Nanobody variants against an Acidobacteriota cytochrome c

Target, cytochrome c from an Acidobacteriota bacterium: MKRFAKASEFVFLTFLLATGWAGLSASSAQAKEPASTVFDAKCAMCHAKDGSGNTPMGKNMKVPDFRSKAVQSKSNADLATIIEKGKGMMPQYGSQFSKEEINDMVAYIRKLGAKK

Starting binder, a 118-residue nanobody: QVQLQESGGGLVQAGGSLRLSCAASGSTSGIILMGWYRQAPGKEREFVAAISTGGSTKYADSVKGRFTISRDNAKNTVYLQMNSLKPEDTAVYYCAVLSLLRTLTEYWGQGTQVTVSS

In silico complex, binder last:
């Protein structure tokens, strides 16, 4: 019994020292969710899953169709800024998304806009 | 996770005014949009007005110029000032919010009756 208690305390202390691997846990794991999954969860209620804006909320807020020239003529930087900071009725996402995640959404918006 | 309580409905004569209130409680930190819808008997629910956390507003054409939406951010409360009321404004008025945490989610109140007599 005394031997197990001492080993338990030693194992606990060595676990803390093993956190020397912590430099490897630079977690980009949040960027691994598929863009389609993130878009469907956080954007599609207003933009529709296909980016058309054909939802009740999208029509009420008059969101643009991603296939439109008004959307597709904007630069990647301009689209990223709109997502990050918001515009009008569209909320900002900069507090929820990293810059990498915003750029992934821009690429996804391009993909949705390319469908005809 | 968001509860909505409407108040301020009632009976009013045409040309009169009412002020609706909707208080949000619960998990309110994710609220990005608050608004009002209405449903008249035999009609589909229709959009009335919305306001963003940044103060941007949108109105249905039928109420523009007569209705004003506003919010008190400290109280998580949205208001609808309804002036120059018409019998056509008679409906159940629903408060709605959009919340963005993990998922963009829509929450609805139970509604408050507004009746405009001629």

The site is rich in methionine. The binder's CDR3 lies against target A41, K42, M45, M57, Y93 and Q96. CDR1 and CDR2 cover target M61 and the loop residues G88, M89 and P91, while the framework meets target N60 and M61. Numbering is sequential along each chain and follows no antibody scheme.

All structures and binding effects here are computed, and none is measured. Every replacement is in the binder, and each variant is built from and compared with the reference, the best design so far.

1. The predicted outcome of I32Y, L100R and L101I for target engagement is a large loss. In the reference, binder I32 rests on target P91, binder L100 lies against target K42, Y93 and Q96, and binder L101 makes a backbone hydrogen bond to target K42. The variant cannot be placed reliably. An arginine beside the target lysine may be unfavorable, but its effect is not isolated.

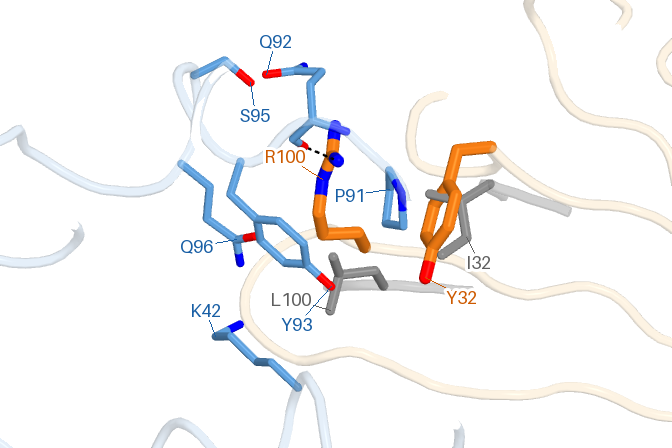
L100R and I32Y near target K42, P91, Y93 and Q96, with old side chains gray, new ones orange and target residues blue. Throughout, dashed lines are the polar contacts of just the one model drawn; the text follows the consensus of the predictions, so the two can differ.

2. Computationally, the binder carrying L33I and E106Q binds favorably compared with the reference. Binder I33 keeps the leucine's contact with target M89. Binder E106 lies against target M45, whereas Q106 only grazes target M45 and M57, and binder L98 loses its contact with target M57. Added contacts do not explain the gain, though removing a charge beside methionine may help. Both replacements enter the reference.

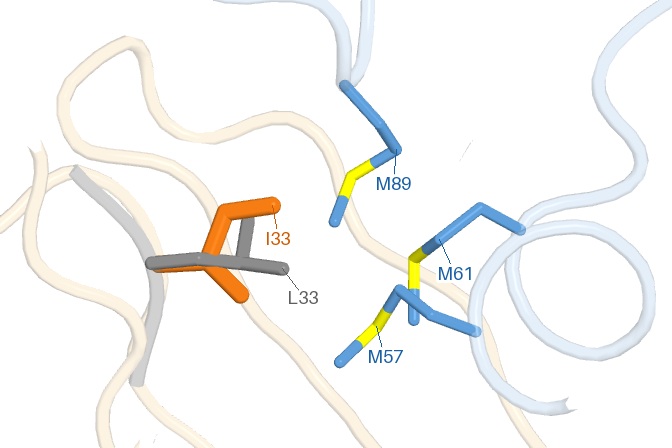
L33I with target M57, M61 and M89.

3. Relative to the reference, L98K with L104V seems to strongly disfavor complex formation in the model. Both reference leucines touch target M45, and binder L104 also meets target K42 and forms a backbone-to-backbone hydrogen bond with target A41. No dependable arrangement emerges for the variant. Adding a charge and shortening a side chain plausibly spoil the nonpolar cover over the methionine.

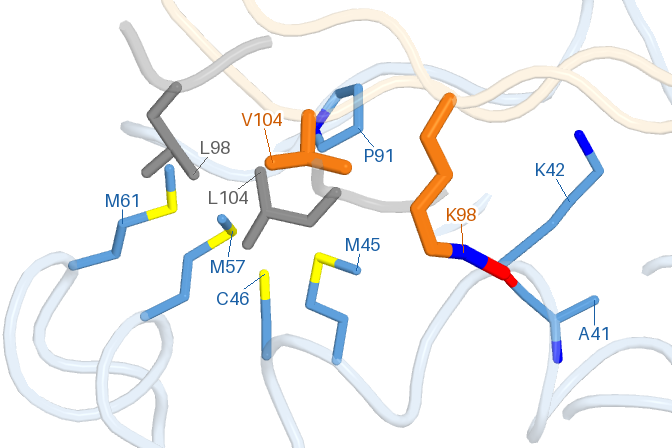
L98K and L104V with target A41, K42, M45 and M57.

4. Together, A50R, T57F and L98P sharply reduce predicted affinity. In the reference, binder A50 sits against target M61, binder T57 brushes target M89, and binder L98 covers target M45. The variant's placement is uncertain. Arginine may be too large for the alanine's space, and proline, which restricts the backbone and lacks an amide hydrogen, may distort the base of CDR3.

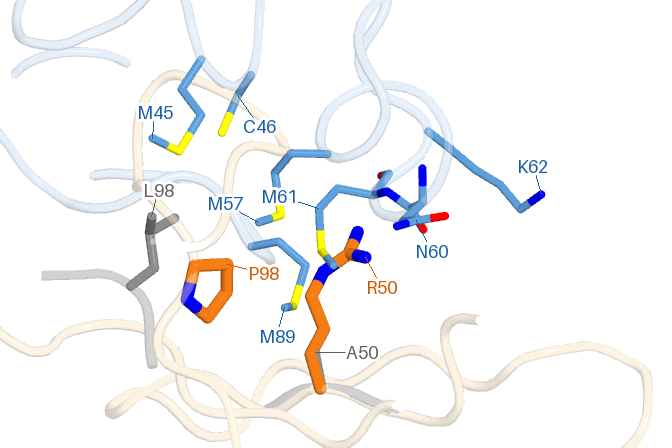
A50R and L98P laid onto the reference pose, with target M45, M57, N60 and M61.

5. Carrying S56Y and L98K, the modelled complex appears much less stable than the reference. The original binder S56 lies against target G88, where the lack of a side chain allows a close approach that tyrosine might obstruct. Lysine again replaces the leucine on target M45. Either could be responsible, and there is no trustworthy structure to distinguish them.

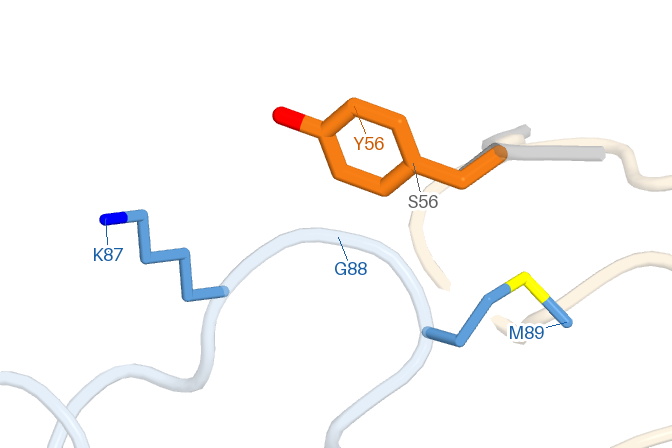
S56Y laid onto the reference pose, with target K87, G88 and M89.

6. The predicted affinity of the L100F, L101I and L104I variant decreases greatly. Binder F100 still meets target K42, Y93 and Q96, but I101 loses the backbone hydrogen bond to target K42. Binder I104 retains only target M45, giving up target K42 and the backbone bond to target A41, and binder L98 comes off target M45. Hydrophobic character is conserved throughout, which suggests that CDR3 depends on side-chain shape.

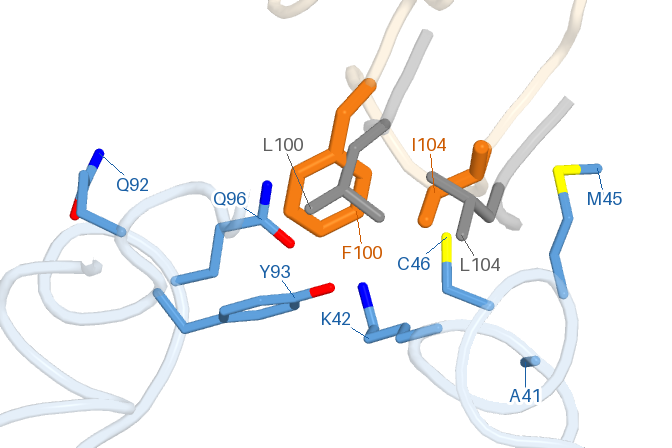
L100F and L104I with target A41, K42, M45, Y93 and Q96.

7. For engagement of the target, the computed outcome of I33L, T57L and L104W is a large loss. Binder positions 33 and 57 border target M89 in the reference, and L104 fits against target K42 and M45. The new contacts cannot be assigned. Since the starting design accommodates L33, the bulky tryptophan is a likelier cause, although T57L may contribute.

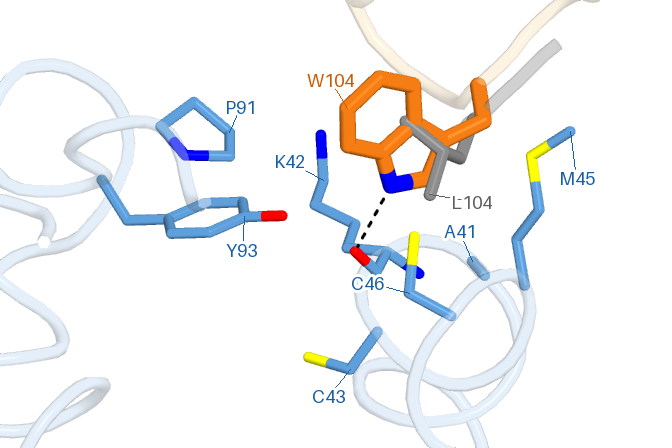
L104W with target A41, K42, M45 and C46.

8. Computationally, the binder carrying L100I and R102Y binds unfavorably compared with the reference. Binder I100 keeps the leucine's partners and makes backbone hydrogen bonds to target K42 and Q96, while Y102 preserves the arginine's backbone bond to target K42. Binder L98 regains target M57, but binder L101 loses its bond to target K42. These mixed changes do not readily explain the loss.

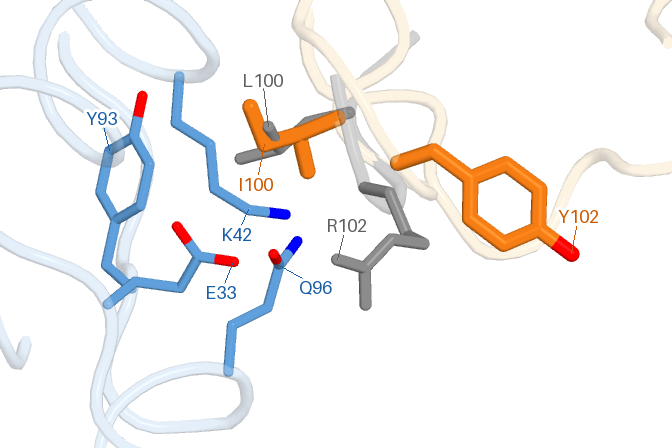
L100I and R102Y with target E33, K42, Y93 and Q96.

9. Relative to the reference, A50S with L104F is predicted to strongly disfavor complex formation. Serine adds a hydroxyl where alanine touches target M61, and phenylalanine puts a rigid ring where leucine meets target K42 and M45. No convincing bound structure results. A poor fit at binder position 104 would agree with the valine, isoleucine and tryptophan variants, though each carries other replacements.

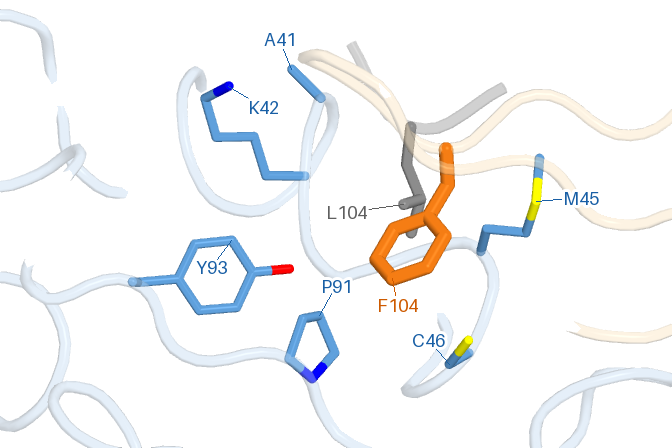
L104F with target A41, K42, M45 and Y93.

10. The L100Y and Q106D replacements greatly reduce expected affinity. In the reference, binder L100 nestles among target K42, Y93 and Q96, and binder Q106 skims target M45 and M57. The variant has no well-defined position on the target. Tyrosine may crowd the first site, while aspartate returns a negative charge to the edge of the methionine patch.

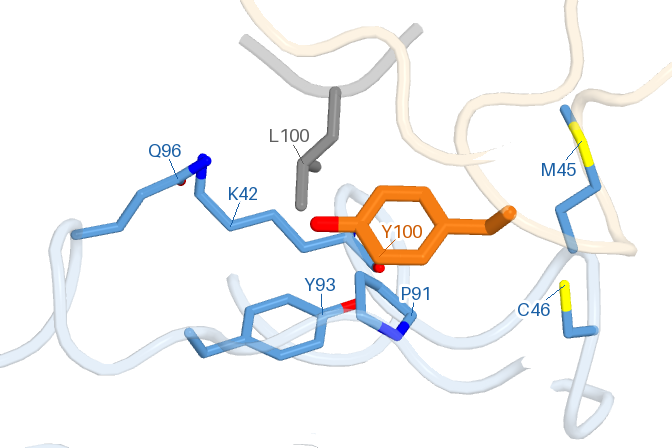
L100Y laid onto the reference pose, with target K42, P91, Y93 and Q96.

11. With I33E and S52D, the computed complex appears far less stable than the reference. Binder I33 and S52 both lie against target M89 beforehand, and the contacts afterward are unresolved. Two carboxylates would probably be costly to strip of water against a methionine, and they might also repel each other.

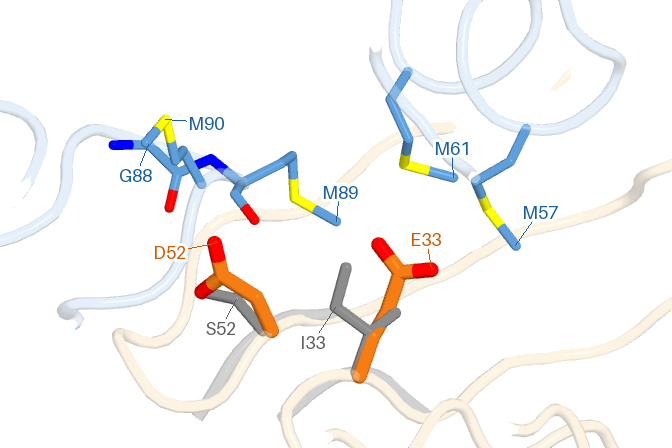
I33E and S52D laid onto the reference pose, with target M57, M61, G88 and M89.

12. The predicted affinity of the L101G and T103I variant increases. Binder G101 keeps the backbone hydrogen bond to target K42, which needs no binder side chain. Binder I103 settles against target A41, which the threonine only grazes in the reference, while binder R102 loses its backbone bond to target K42. Glycine may ease the loop's turn, or the added packing may help. Both replacements are carried forward.

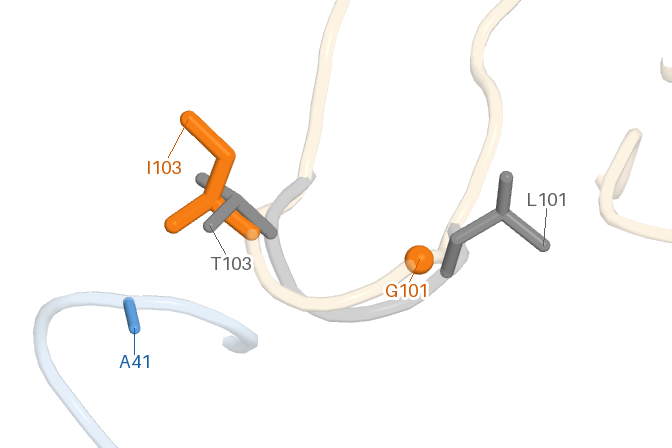
L101G and T103I with target A41.

13. The modelled outcome of I51L and R102L for target engagement is a loss. Before and after, binder position 51 has only marginal contact with target M89, as does binder position 102 with target A41 and K42. The contacts leave this result unexplained.

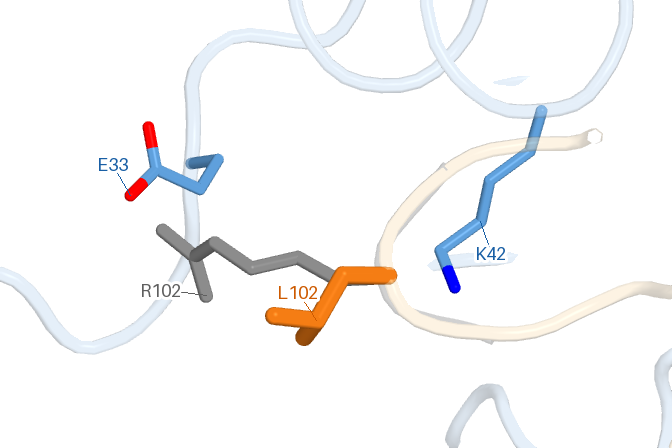
R102L with target E33 and K42.

14. Computationally, the binder carrying I32T, T53R and I103T binds favorably compared with the reference. Binder T32 keeps the contact with target P91, and the restored T103 stays against target A41, so that contact does not require isoleucine. Neither residue at binder position 53 touches the target consistently. The source of the gain is unclear from the contacts, and all three replacements enter the reference.

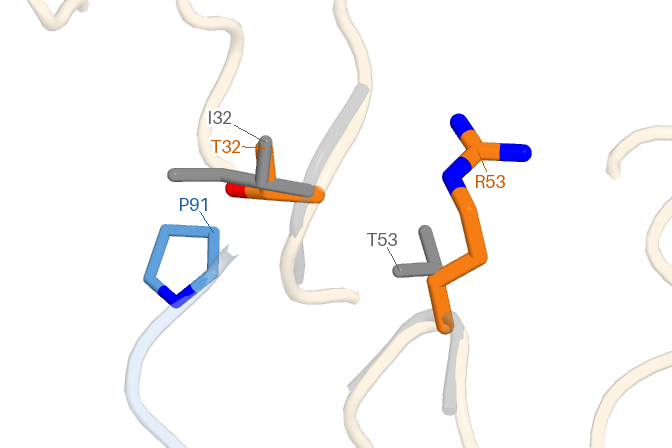
I32T and T53R with target P91.

15. Relative to the reference, I33T, L100I and R102Y seem to strongly disfavor the predicted complex. In the reference, binder I33 covers target M89, L100 adds a backbone hydrogen bond to target Q96 to its packing, and R102 is peripheral. The variant cannot be positioned with confidence. L100I and R102Y cost less in variant 8, which hints that a smaller, polar residue suits target M89 poorly, although the reference has also changed.

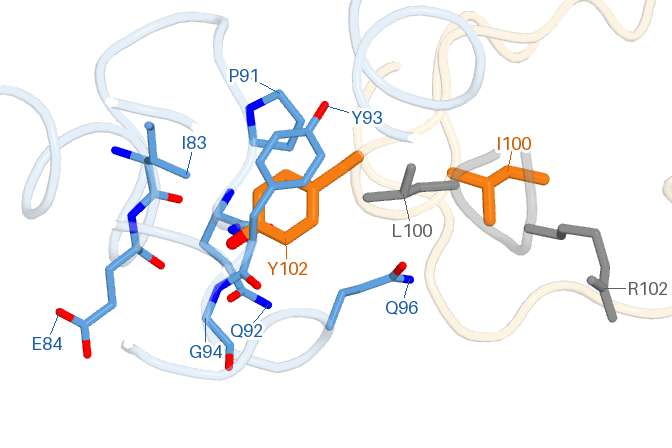
L100I and R102Y laid onto the reference pose, with target P91, Q92, Y93 and Q96.

16. The S56R and T103D replacements markedly reduce computed affinity. Binder R56 still touches target G88, but D103 trades the threonine's packing against target A41 for glancing contact with target A41 and K42. Aspartate may suit the alanine's methyl group less well than threonine or isoleucine does, though so small a contact change hardly accounts for the whole loss.

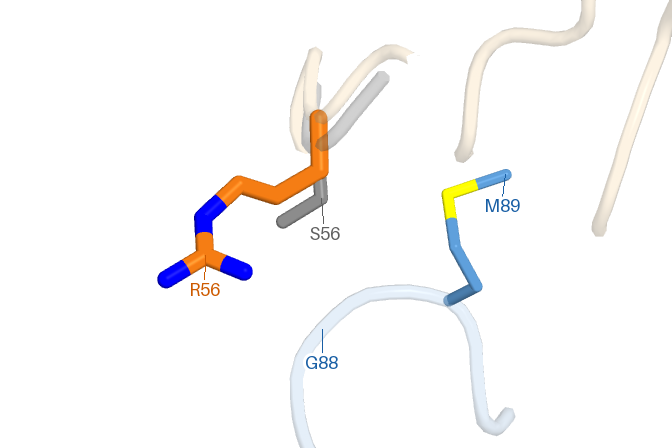
S56R with target G88 and M89.

17. The predicted affinity of the K58G and G101T variant decreases steeply. Binder K58 lies across target M61 and M89, and glycine loses both contacts, while binder T101 keeps the backbone hydrogen bond to target K42. Binder K64 also comes close to the like-charged target K62. Lost packing and new repulsion are plausible causes, but a cost from replacing G101 cannot be excluded.

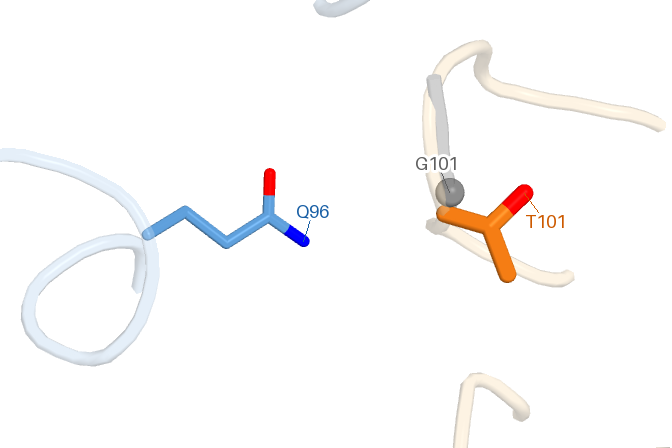
G101T with target Q96.

The best design overall is variant 14, which differs from the start by I32T, L33I, T53R, L101G and E106Q. It is predicted to bind far better than the starting nanobody, and its interface is modelled with confidence.

Final sequence: QVQLQESGGGLVQAGGSLRLSCAASGSTSGITIMGWYRQAPGKEREFVAAISRGGSTKYADSVKGRFTISRDNAKNTVYLQMNSLKPEDTAVYYCAVLSLGRTLTQYWGQGTQVTVSS

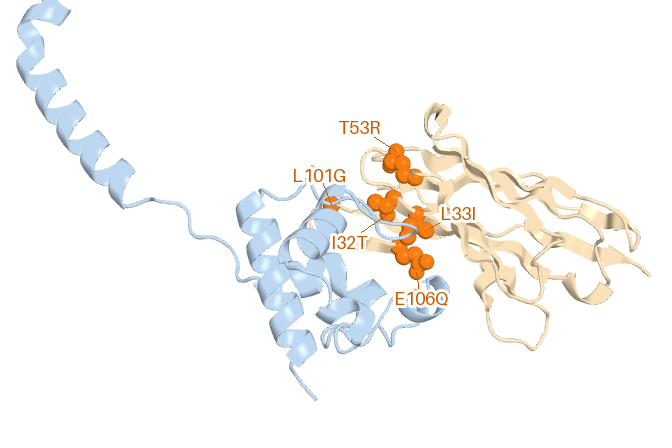
The whole final complex, with the target pale blue, the binder pale orange and side chains that differ from the start as orange spheres.

The predictions favor a binder that covers the target's methionines with closely fitting, largely aliphatic surfaces. In CDR3, binder L98 lies on target M45 and M57, L104 on target K42 and M45, and L100 among target K42, Y93 and Q96. Leucine is the favored residue at all three, with the caveat that every alternative comes alongside other replacements. Backbone hydrogen bonds run from binder L100, G101 and L104 to target Q96, K42 and A41, respectively. The favored loop has glycine at 101, threonine or isoleucine at 103 against target A41, and neutral glutamine at 106.

Across the rest of the site, the predictions favor binder I33 and the long side chain of K58 on target M89, with F47, A50 and K58 around target M61. Small binder residues suit the close approach to the target loop: S52 hydrogen-bonds to the backbone of target G88, S56 rests against that glycine, and T32 meets target P91. The combinations to avoid, by prediction, bring new charges to binder positions 33, 50, 52, 98 or 103, put bulky side chains at 50 or 56, place aromatic or beta-branched residues at 100 or 104, introduce proline at 98, or remove the side chain at 58.